# Editing a minibinder against an SRPBCC domain protein

The binder covers a surface built from a helical stretch, parts of a sheet and several loops, where aromatic side chains lie among charged ones. The target is an SRPBCC domain-containing protein from Microbacteriaceae, possibly just one domain of it, and the binder has 83 residues in three helices.

Target sequence: MIATLSGQTLTEAARSFTLTRVVDAPPADVYRAWTEADHLAWYFNPERPVPTEPIEVDARPGGCFRVMMDEREGKRYWSGGRYLELVPARRIVFEWGVAGGWPDLDEIPSEKRVVCTVALAPVGDGSQTEHVFTSAFPAAMTDEEIASFIAVGMREGWATTIARLLIPGR

Starting binder: GITLEEAEDEFDEKFEELLEEEGDKLSNSELFFEQLKILGKVALKYREENADDDDDDDDGRYFFSLFMWAMYVSRILRRRRRR

Every structure and binding effect here is computed, not measured. Each step edits the best design so far, and edited residues always belong to the binder.

## Step 1: leucine 36 to phenylalanine, arginine 61 to isoleucine, phenylalanine 67 to valine

In the binder's second helix, Leu36 rests on target Ser148, Phe149 and Val152. Phe67, in the third, shares the latter two, while loop residue Arg61 forms a salt bridge with target Glu71. Which way does binding move?

Prediction: Downward, so the edits are dropped.

The binder shifts. Phe36 reaches target Trp102, but Ile61 has no steady partner and Val67 only grazes Val152. The lost bridge and thinner packing may both contribute.

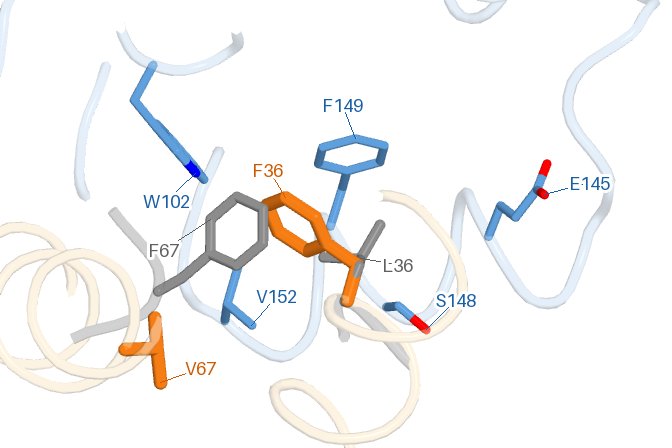
Leucine 36 to phenylalanine and phenylalanine 67 to valine near target Trp102, Phe149 and Val152, with old side chains gray, new ones orange and target residues blue. Throughout, dashed lines are the polar contacts of just the one model drawn; some don't hold up in repeat predictions, and the text doesn't count them.

## Step 2: leucine 36 to valine, lysine 37 to leucine, methionine 71 to valine

Leu36 lies on the target's Phe149 patch, neighboring Lys37 touches target Glu144, and third-helix Met71 touches target Trp102. How does this variant rank against the best design so far?

Prediction: About level, and it is not adopted.

In a shifted pose, Val36 keeps only Phe149, while Leu37 adds target Glu145 and Val71 adds target Tyr77. Gains and losses may cancel.

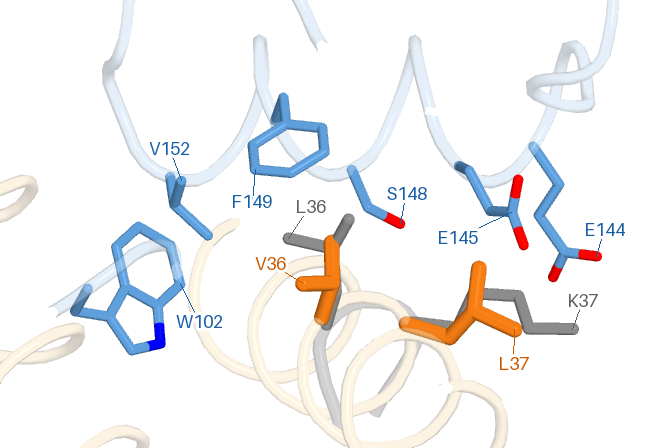
Leucine 36 to valine and lysine 37 to leucine near target Glu144, Glu145 and Phe149.

## Step 3: leucine 39 to glutamate, arginine 47 to leucine, aspartate 57 to arginine

On the second helix, Leu39 touches target Val152 and Arg47 hydrogen-bonds to the backbone of target Ala151. Loop residue Asp57 has no steady contact. Would you regret ordering this variant?

Prediction: Not really; binding is about unchanged. The edits are left behind.

The pose moves, Glu39 only brushes the target, and neither Leu47 nor Arg57 engages it. The old contacts may be dispensable, or offset by a new bridge from binder Lys37 to target Glu144.

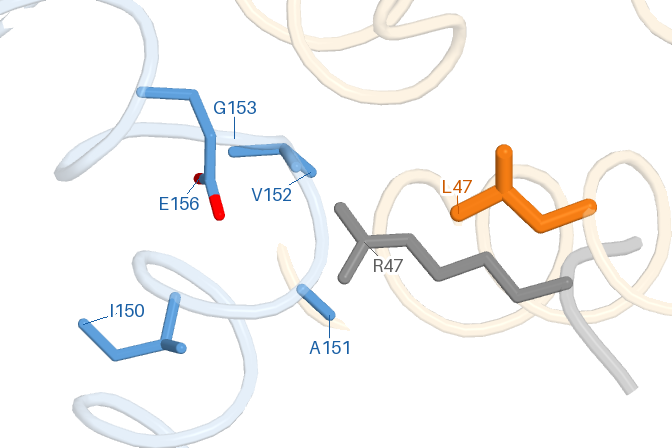
Arginine 47 to leucine near target Ala151 and Val152.

## Step 4: phenylalanine 33 to asparagine, leucine 39 to methionine, phenylalanine 63 to tyrosine

Second-helix Phe33 nestles among target Ile108, Lys112, Met141, Glu145 and Phe149. Leu39 and third-helix Phe63 both touch target Val152. Do these edits raise binding?

Prediction: They don't; they lower it sharply and are discarded.

As the binder shifts, Met39 keeps Val152, Tyr63 moves to target Glu156, and Asn33 makes just a hydrogen bond to Glu145. A small polar group is probably a poor substitute for a broadly packed ring.

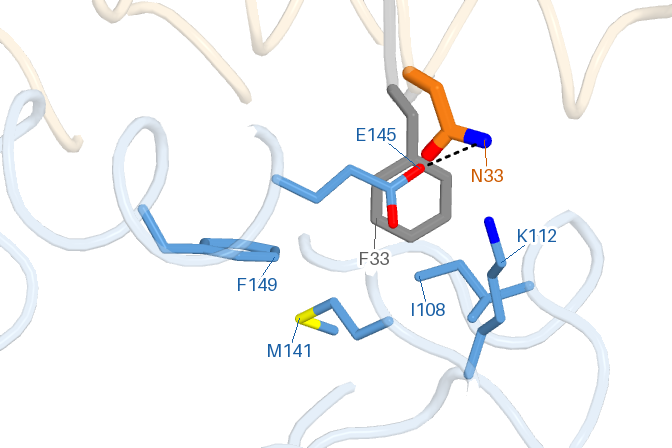
Phenylalanine 33 to asparagine near target Ile108, Lys112, Met141, Glu145 and Phe149.

## Step 5: glutamate 17 to lysine, serine 65 to aspartate, arginine 79 to lysine

Ser65, in the third helix, touches target Glu71. First-helix Glu17 and tail residue Arg79 have no steady contacts. What happens to binding?

Prediction: It probably improves, and all three edits are carried forward.

Asp65 forms a salt bridge with target Arg72 and a hydrogen bond with target Tyr77, apparently outweighing the like charge of Glu71. Binder Arg61 also gains a hydrogen bond to the backbone of target Gly157. Neither lysine engages the target, making Asp65 the likeliest contributor, though it is not tested alone.

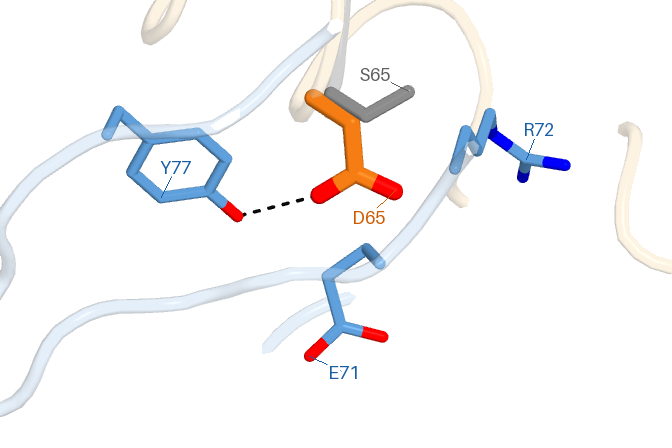
Serine 65 to aspartate near target Glu71, Arg72 and Tyr77.

## Step 6: phenylalanine 32 to isoleucine, leucine 36 to lysine, methionine 71 to histidine

Second-helix Phe32 spans target Trp102, Pro103, Ile108 and Phe149. Leu36 shares Phe149, and Met71 shares Trp102. In which direction does binding go?

Prediction: Steeply downward, so the edits are set aside.

Ile32 and His71 touch only Trp102. Lys36 hydrogen-bonds to target Ser148 but leaves Phe149 and Val152. Uncovering this nonpolar patch probably costs more than the hydrogen bond returns.

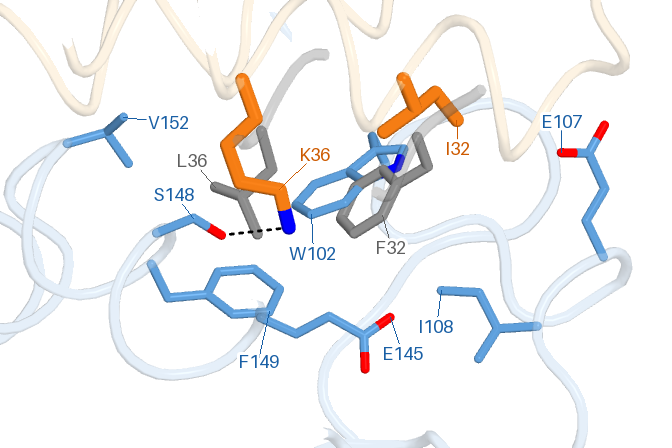
Leucine 36 to lysine and phenylalanine 32 to isoleucine near target Trp102, Ile108, Ser148 and Phe149.

## Step 7: alanine 43 to lysine, aspartate 58 to tryptophan, methionine 71 to isoleucine

Second-helix Ala43 skims target Ala151 and Val152, loop residue Asp58 has no steady partner, and Met71 touches target Trp102. Where does this variant rank?

Prediction: Below the best design so far, which stays.

Lys43 hydrogen-bonds to Val152's backbone, Ile71 adds target Tyr77, and Trp58 finds no partner. However, the pose shifts, and binder Asn28 and Arg47 lose their hydrogen bonds. Making room for lysine may be part of the cause.

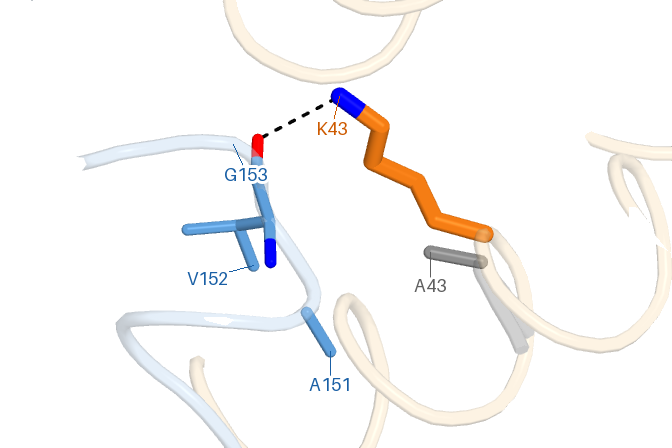
Alanine 43 to lysine near target Ala151, Val152 and Gly153.

## Step 8: phenylalanine 33 to tryptophan, glycine 60 to lysine, leucine 66 to tyrosine

Phe33 now touches target Lys112, Met141 and Glu145. Loop residue Gly60 grazes the target around Glu156, and third-helix Leu66 meets target Lys75. Is this an order you would regret?

Prediction: Probably; binding gets worse, and the edits are dropped.

Trp33 adds target Phe149, Lys60 lies against Glu156, and Tyr66 keeps Lys75. These contacts don't explain the decline, although binder Glu8 does lose its bridge to Lys75.

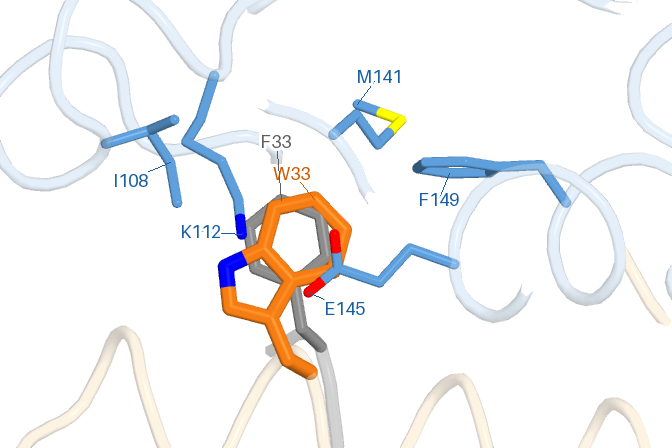
Phenylalanine 33 to tryptophan near target Lys112, Met141, Glu145 and Phe149.

## Step 9: phenylalanine 33 to leucine, phenylalanine 64 to histidine, aspartate 65 to leucine

Phe33 sits by target Met141. Third-helix Phe64 packs against target Trp96, Gly153 and Met154, with a backbone hydrogen bond to target Val152. Asp65 links to target Arg72 and Tyr77. Does binding rise?

Prediction: It doesn't; it falls. None of the edits is kept.

In the altered pose, Leu33 trades Met141 for target Pro109, His64 touches only target Glu71, and Leu65 loses contact. Giving up a nonpolar anchor and its polar neighbor together plausibly loosens the third helix.

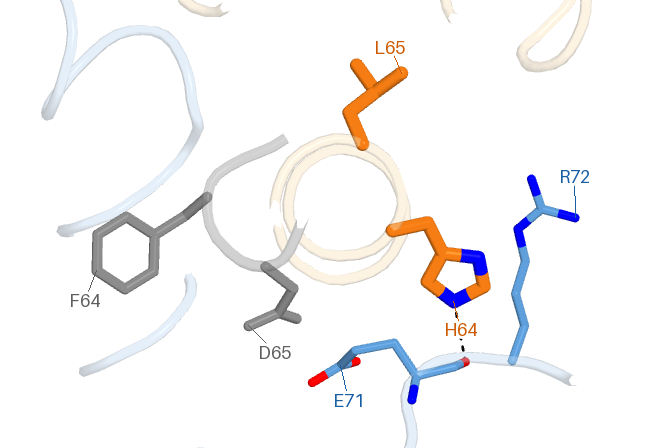
Phenylalanine 64 to histidine and aspartate 65 to leucine near target Glu71 and Arg72, with the old binder laid onto the new pose.

## Step 10: glycine 40 to aspartate, arginine 47 to lysine, tyrosine 72 to alanine

Second-helix Gly40 lightly touches target Ser148, Ala151 and Val152, and Arg47 bonds to Ala151's backbone. Third-helix Tyr72 lies on target Tyr77 and Trp78. What becomes of binding?

Prediction: It probably deteriorates greatly, so the edits are discarded.

The binder shifts, Asp40 makes only glancing contact, and Lys47 and Ala72 make no steady contact. Since step 3 tolerates losing Arg47, suspicion falls more on the shortened residue 72 or on a charge facing nonpolar Ala151 and Val152.

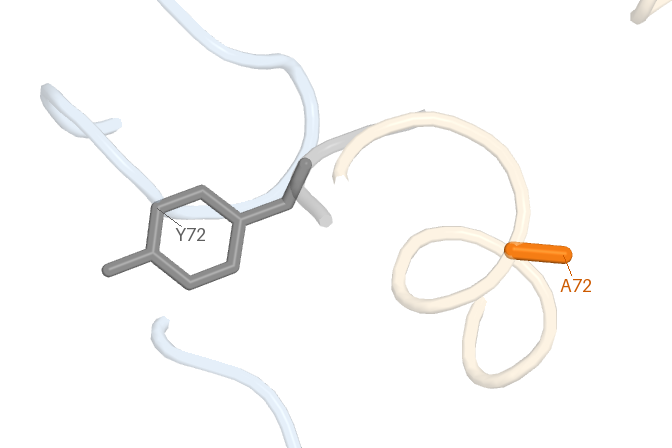
Tyrosine 72 to alanine, with the old binder laid onto the new pose and no target residue close enough to draw.

## Step 11: leucine 36 to proline, lysine 37 to leucine, tryptophan 69 to histidine

Leu36 covers the target's Phe149 patch, Lys37 meets target Glu144, and third-helix Trp69 rests against target Lys75 and Arg76. Which way does binding move?

Prediction: Far downward, and the edits are not kept.

The pose changes. Pro36 retains only Phe149, Leu37 adds target Glu145, and His69 scarcely reaches the target. Step 2 tolerates Leu37, so the likelier causes are the smaller ring at 69 and proline, which cannot donate a helical backbone hydrogen bond.

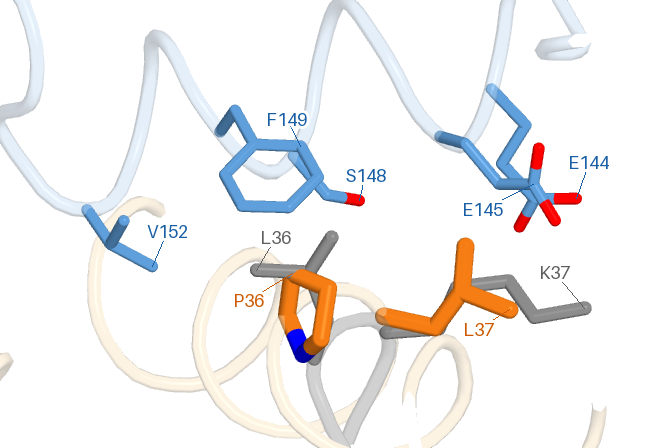
Leucine 36 to proline and lysine 37 to leucine near target Glu144, Glu145 and Phe149.

## Step 12: tyrosine 62 to tryptophan, aspartate 65 to serine, methionine 68 to arginine

Along the third helix, Tyr62 and Asp65 engage target Arg72, while Met68 reaches target Tyr77, Trp96 and Trp102. How does this variant compare with the best design so far?

Prediction: It ranks lower and is set aside.

With the binder repositioned, Trp62 and Ser65 leave Arg72. Arg68 bridges to target Glu71 but abandons both tryptophans, and binder Arg61 loses its own Glu71 bridge. The new charge pair seems a poor return for these losses.

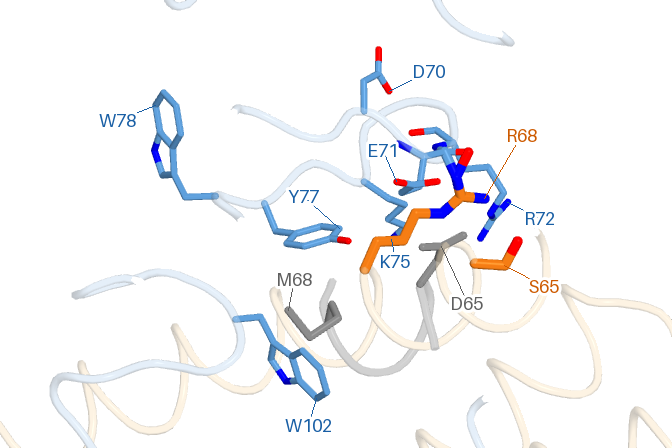
Methionine 68 to arginine and aspartate 65 to serine near target Glu71, Arg72, Tyr77 and Trp102.

## Step 13: glycine 40 to aspartate, tyrosine 62 to histidine, methionine 68 to isoleucine

Gly40 skims target Ala151, Tyr62 lies on target Arg72, and Met68 sits among the target's aromatic rings. Would you regret ordering these edits?

Prediction: Probably; binding gets much worse, so they are dropped.

The pose shifts, Asp40 presses on Ala151, and His62 disengages. Ile68 leaves the rings for target Glu71 and Lys75, perhaps because they suit methionine's long, flexible chain better. As in step 10, Asp40 accompanies the loss of binder Leu44's contact with Ala151.

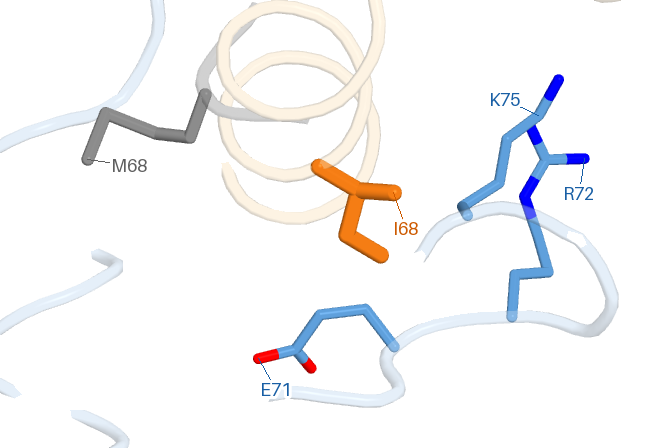
Methionine 68 to isoleucine near target Glu71, Arg72 and Lys75, with the old binder laid onto the new pose.

## Step 14: leucine 36 to valine, tyrosine 62 to phenylalanine, tyrosine 72 to arginine

Leu36 touches target Ser148, Phe149 and Val152, Tyr62 touches target Arg72, and Tyr72 touches target Tyr77 and Trp78. Do these edits strengthen binding?

Prediction: They don't; they weaken it and are left behind.

The binder moves, Val36 loses Val152, Phe62 leaves the target's Arg72, and the new arginine has no steady partner. Step 2 tolerates Val36, which points toward the other edits. A positive charge may sit poorly near target Lys75 and Arg76.

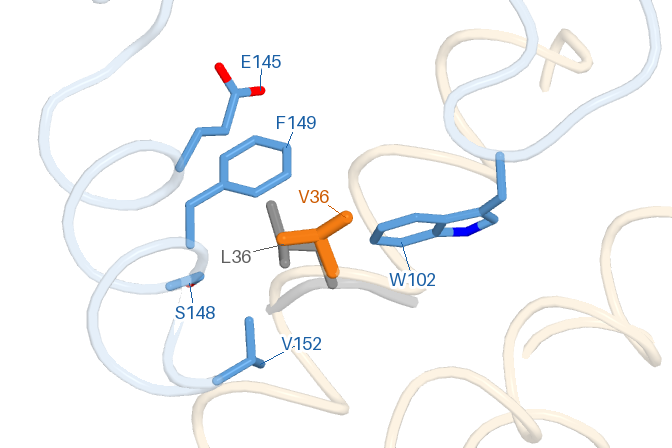
Leucine 36 to valine near target Ser148, Phe149 and Val152.

## Step 15: phenylalanine 32 to tyrosine, aspartate 57 to glutamate, tyrosine 72 to glutamate

Phe32 spans target Trp102, Pro103, Ile108 and Phe149. Asp57 has no steady contact, and Tyr72 rests on target Tyr77 and Trp78. What happens to binding?

Prediction: It probably improves, and all three edits join the best design so far.

Tyr32 keeps its packing except on Trp102, which binder Asn28 and Leu31 now take up, Asn28 with a hydrogen bond. Glu57 stays free and Glu72 keeps Tyr77. Glutamate may suit the nearby positive target loop, though no salt bridge appears and no edit can claim sole credit.

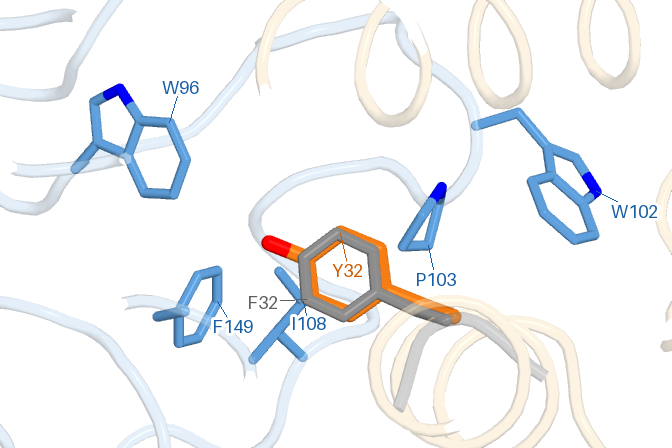
Phenylalanine 32 to tyrosine near target Trp102, Pro103, Ile108 and Phe149.

## Step 16: tyrosine 32 to phenylalanine, tryptophan 69 to histidine, glutamate 72 to tyrosine

Tyr32 packs against target Pro103, Ile108 and Phe149, Trp69 against target Lys75, and Glu72 against target Tyr77. In which direction does binding go?

Prediction: Downward, so the edits are discarded.

In a shifted pose, Phe32 regains target Trp102 while binder Asn28 loses it. His69 disengages and Tyr72 only brushes Lys75. Two edits reverse parts of step 15, but His69 could also account for the decline.

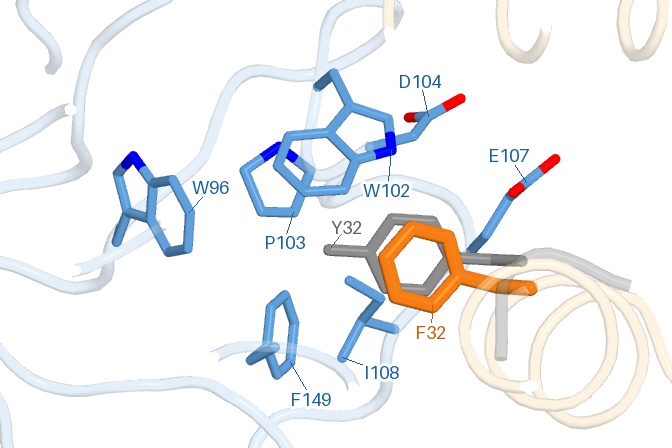
Tyrosine 32 to phenylalanine near target Trp102, Pro103, Ile108 and Phe149.

## Step 17: tyrosine 62 to phenylalanine, tryptophan 69 to histidine, glutamate 72 to tyrosine

These third-helix residues touch target Arg72, Lys75 and Tyr77, respectively. Where does this variant rank?

Prediction: Below the best design so far, which stays.

The binder shifts, and none of the new side chains holds a steady contact. Binder Asn28 loses target Trp102 even with Tyr32 present, suggesting that this contact also depends on how the third helix sits.

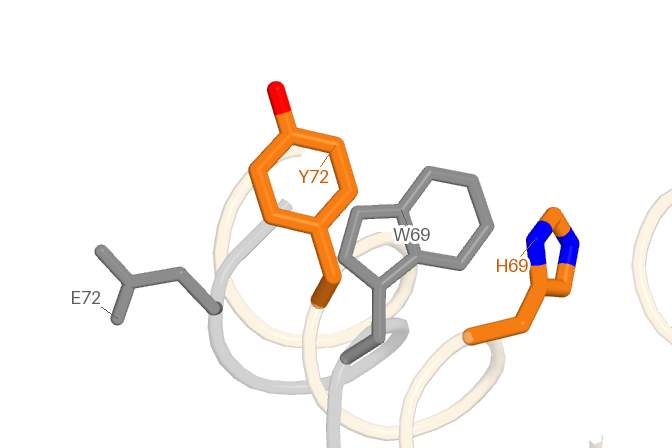
Tryptophan 69 to histidine and glutamate 72 to tyrosine, with the old binder laid onto the new pose and no target residue close enough to draw.

## Step 18: glutamate 8 to aspartate, methionine 68 to phenylalanine, glutamate 72 to leucine

First-helix Glu8 bridges to target Lys75. Met68 touches target Tyr77 and Trp96, and Glu72 shares Tyr77. Is this an order you would regret?

Prediction: Probably; binding gets far worse, and the edits are dropped.

The pose changes, the shorter Asp8 loses the bridge, and Phe68 and Leu72 have no steady partners. Nonpolar character alone seems insufficient here, and shape probably matters too.

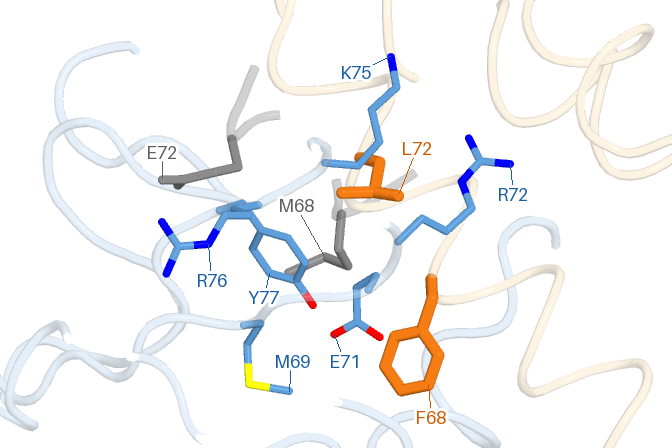
Methionine 68 to phenylalanine and glutamate 72 to leucine near target Glu71, Lys75 and Tyr77, with the old binder laid onto the new pose.

## The resulting design

The best design overall comes from step 15 and carries Lys17, Tyr32, Glu57, Asp65, Glu72 and Lys79. It is predicted to bind far better than the start, with a confidently modelled interface.

Final binder: GITLEEAEDEFDEKFEKLLEEEGDKLSNSELYFEQLKILGKVALKYREENADDDDDEDDGRYFFDLFMWAMEVSRILRKRRRR

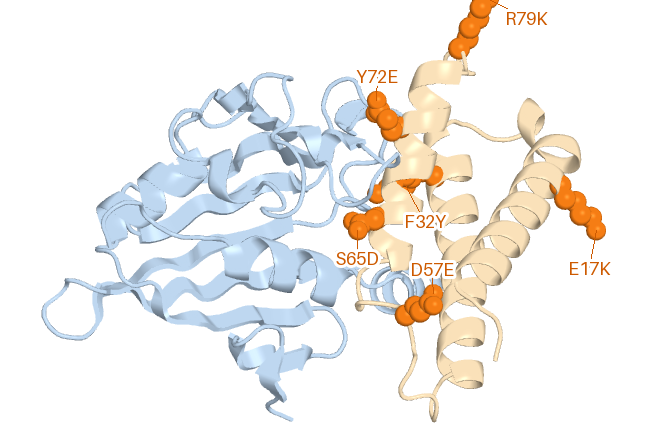
The whole final complex, with the target pale blue, the binder pale orange and side chains that differ from the start as orange spheres.

## What this target wants

Because edits come in groups, preferences at single positions remain inferences. On the binder's second helix, the predictions favor Tyr32, Phe33 and Leu36 covering the largely nonpolar surface around target Ile108, Met141, Phe149 and Val152, with Asn28 hydrogen-bonding to target Trp102 and Glu107. On the third helix, they favor Phe64 and flexible Met68 against target Trp96.

At the target's charged loop, they favor binder Arg61 pairing with Glu71, Asp65 pairing with Arg72, and Tyr62 and Trp69 lying against Arg72 and Lys75. Binder Glu72 sits beside target Tyr77, and an acidic residue there fares best among those tried.

The predictions disfavor shrinking the binder's rings at 32, 33 or 69, placing lysine or proline at 36, putting aspartate at 40, and replacing Tyr62, Phe64, Asp65 or Met68 with the alternatives tried. They tend to favor new polar contacts that leave the nonpolar packing largely in place.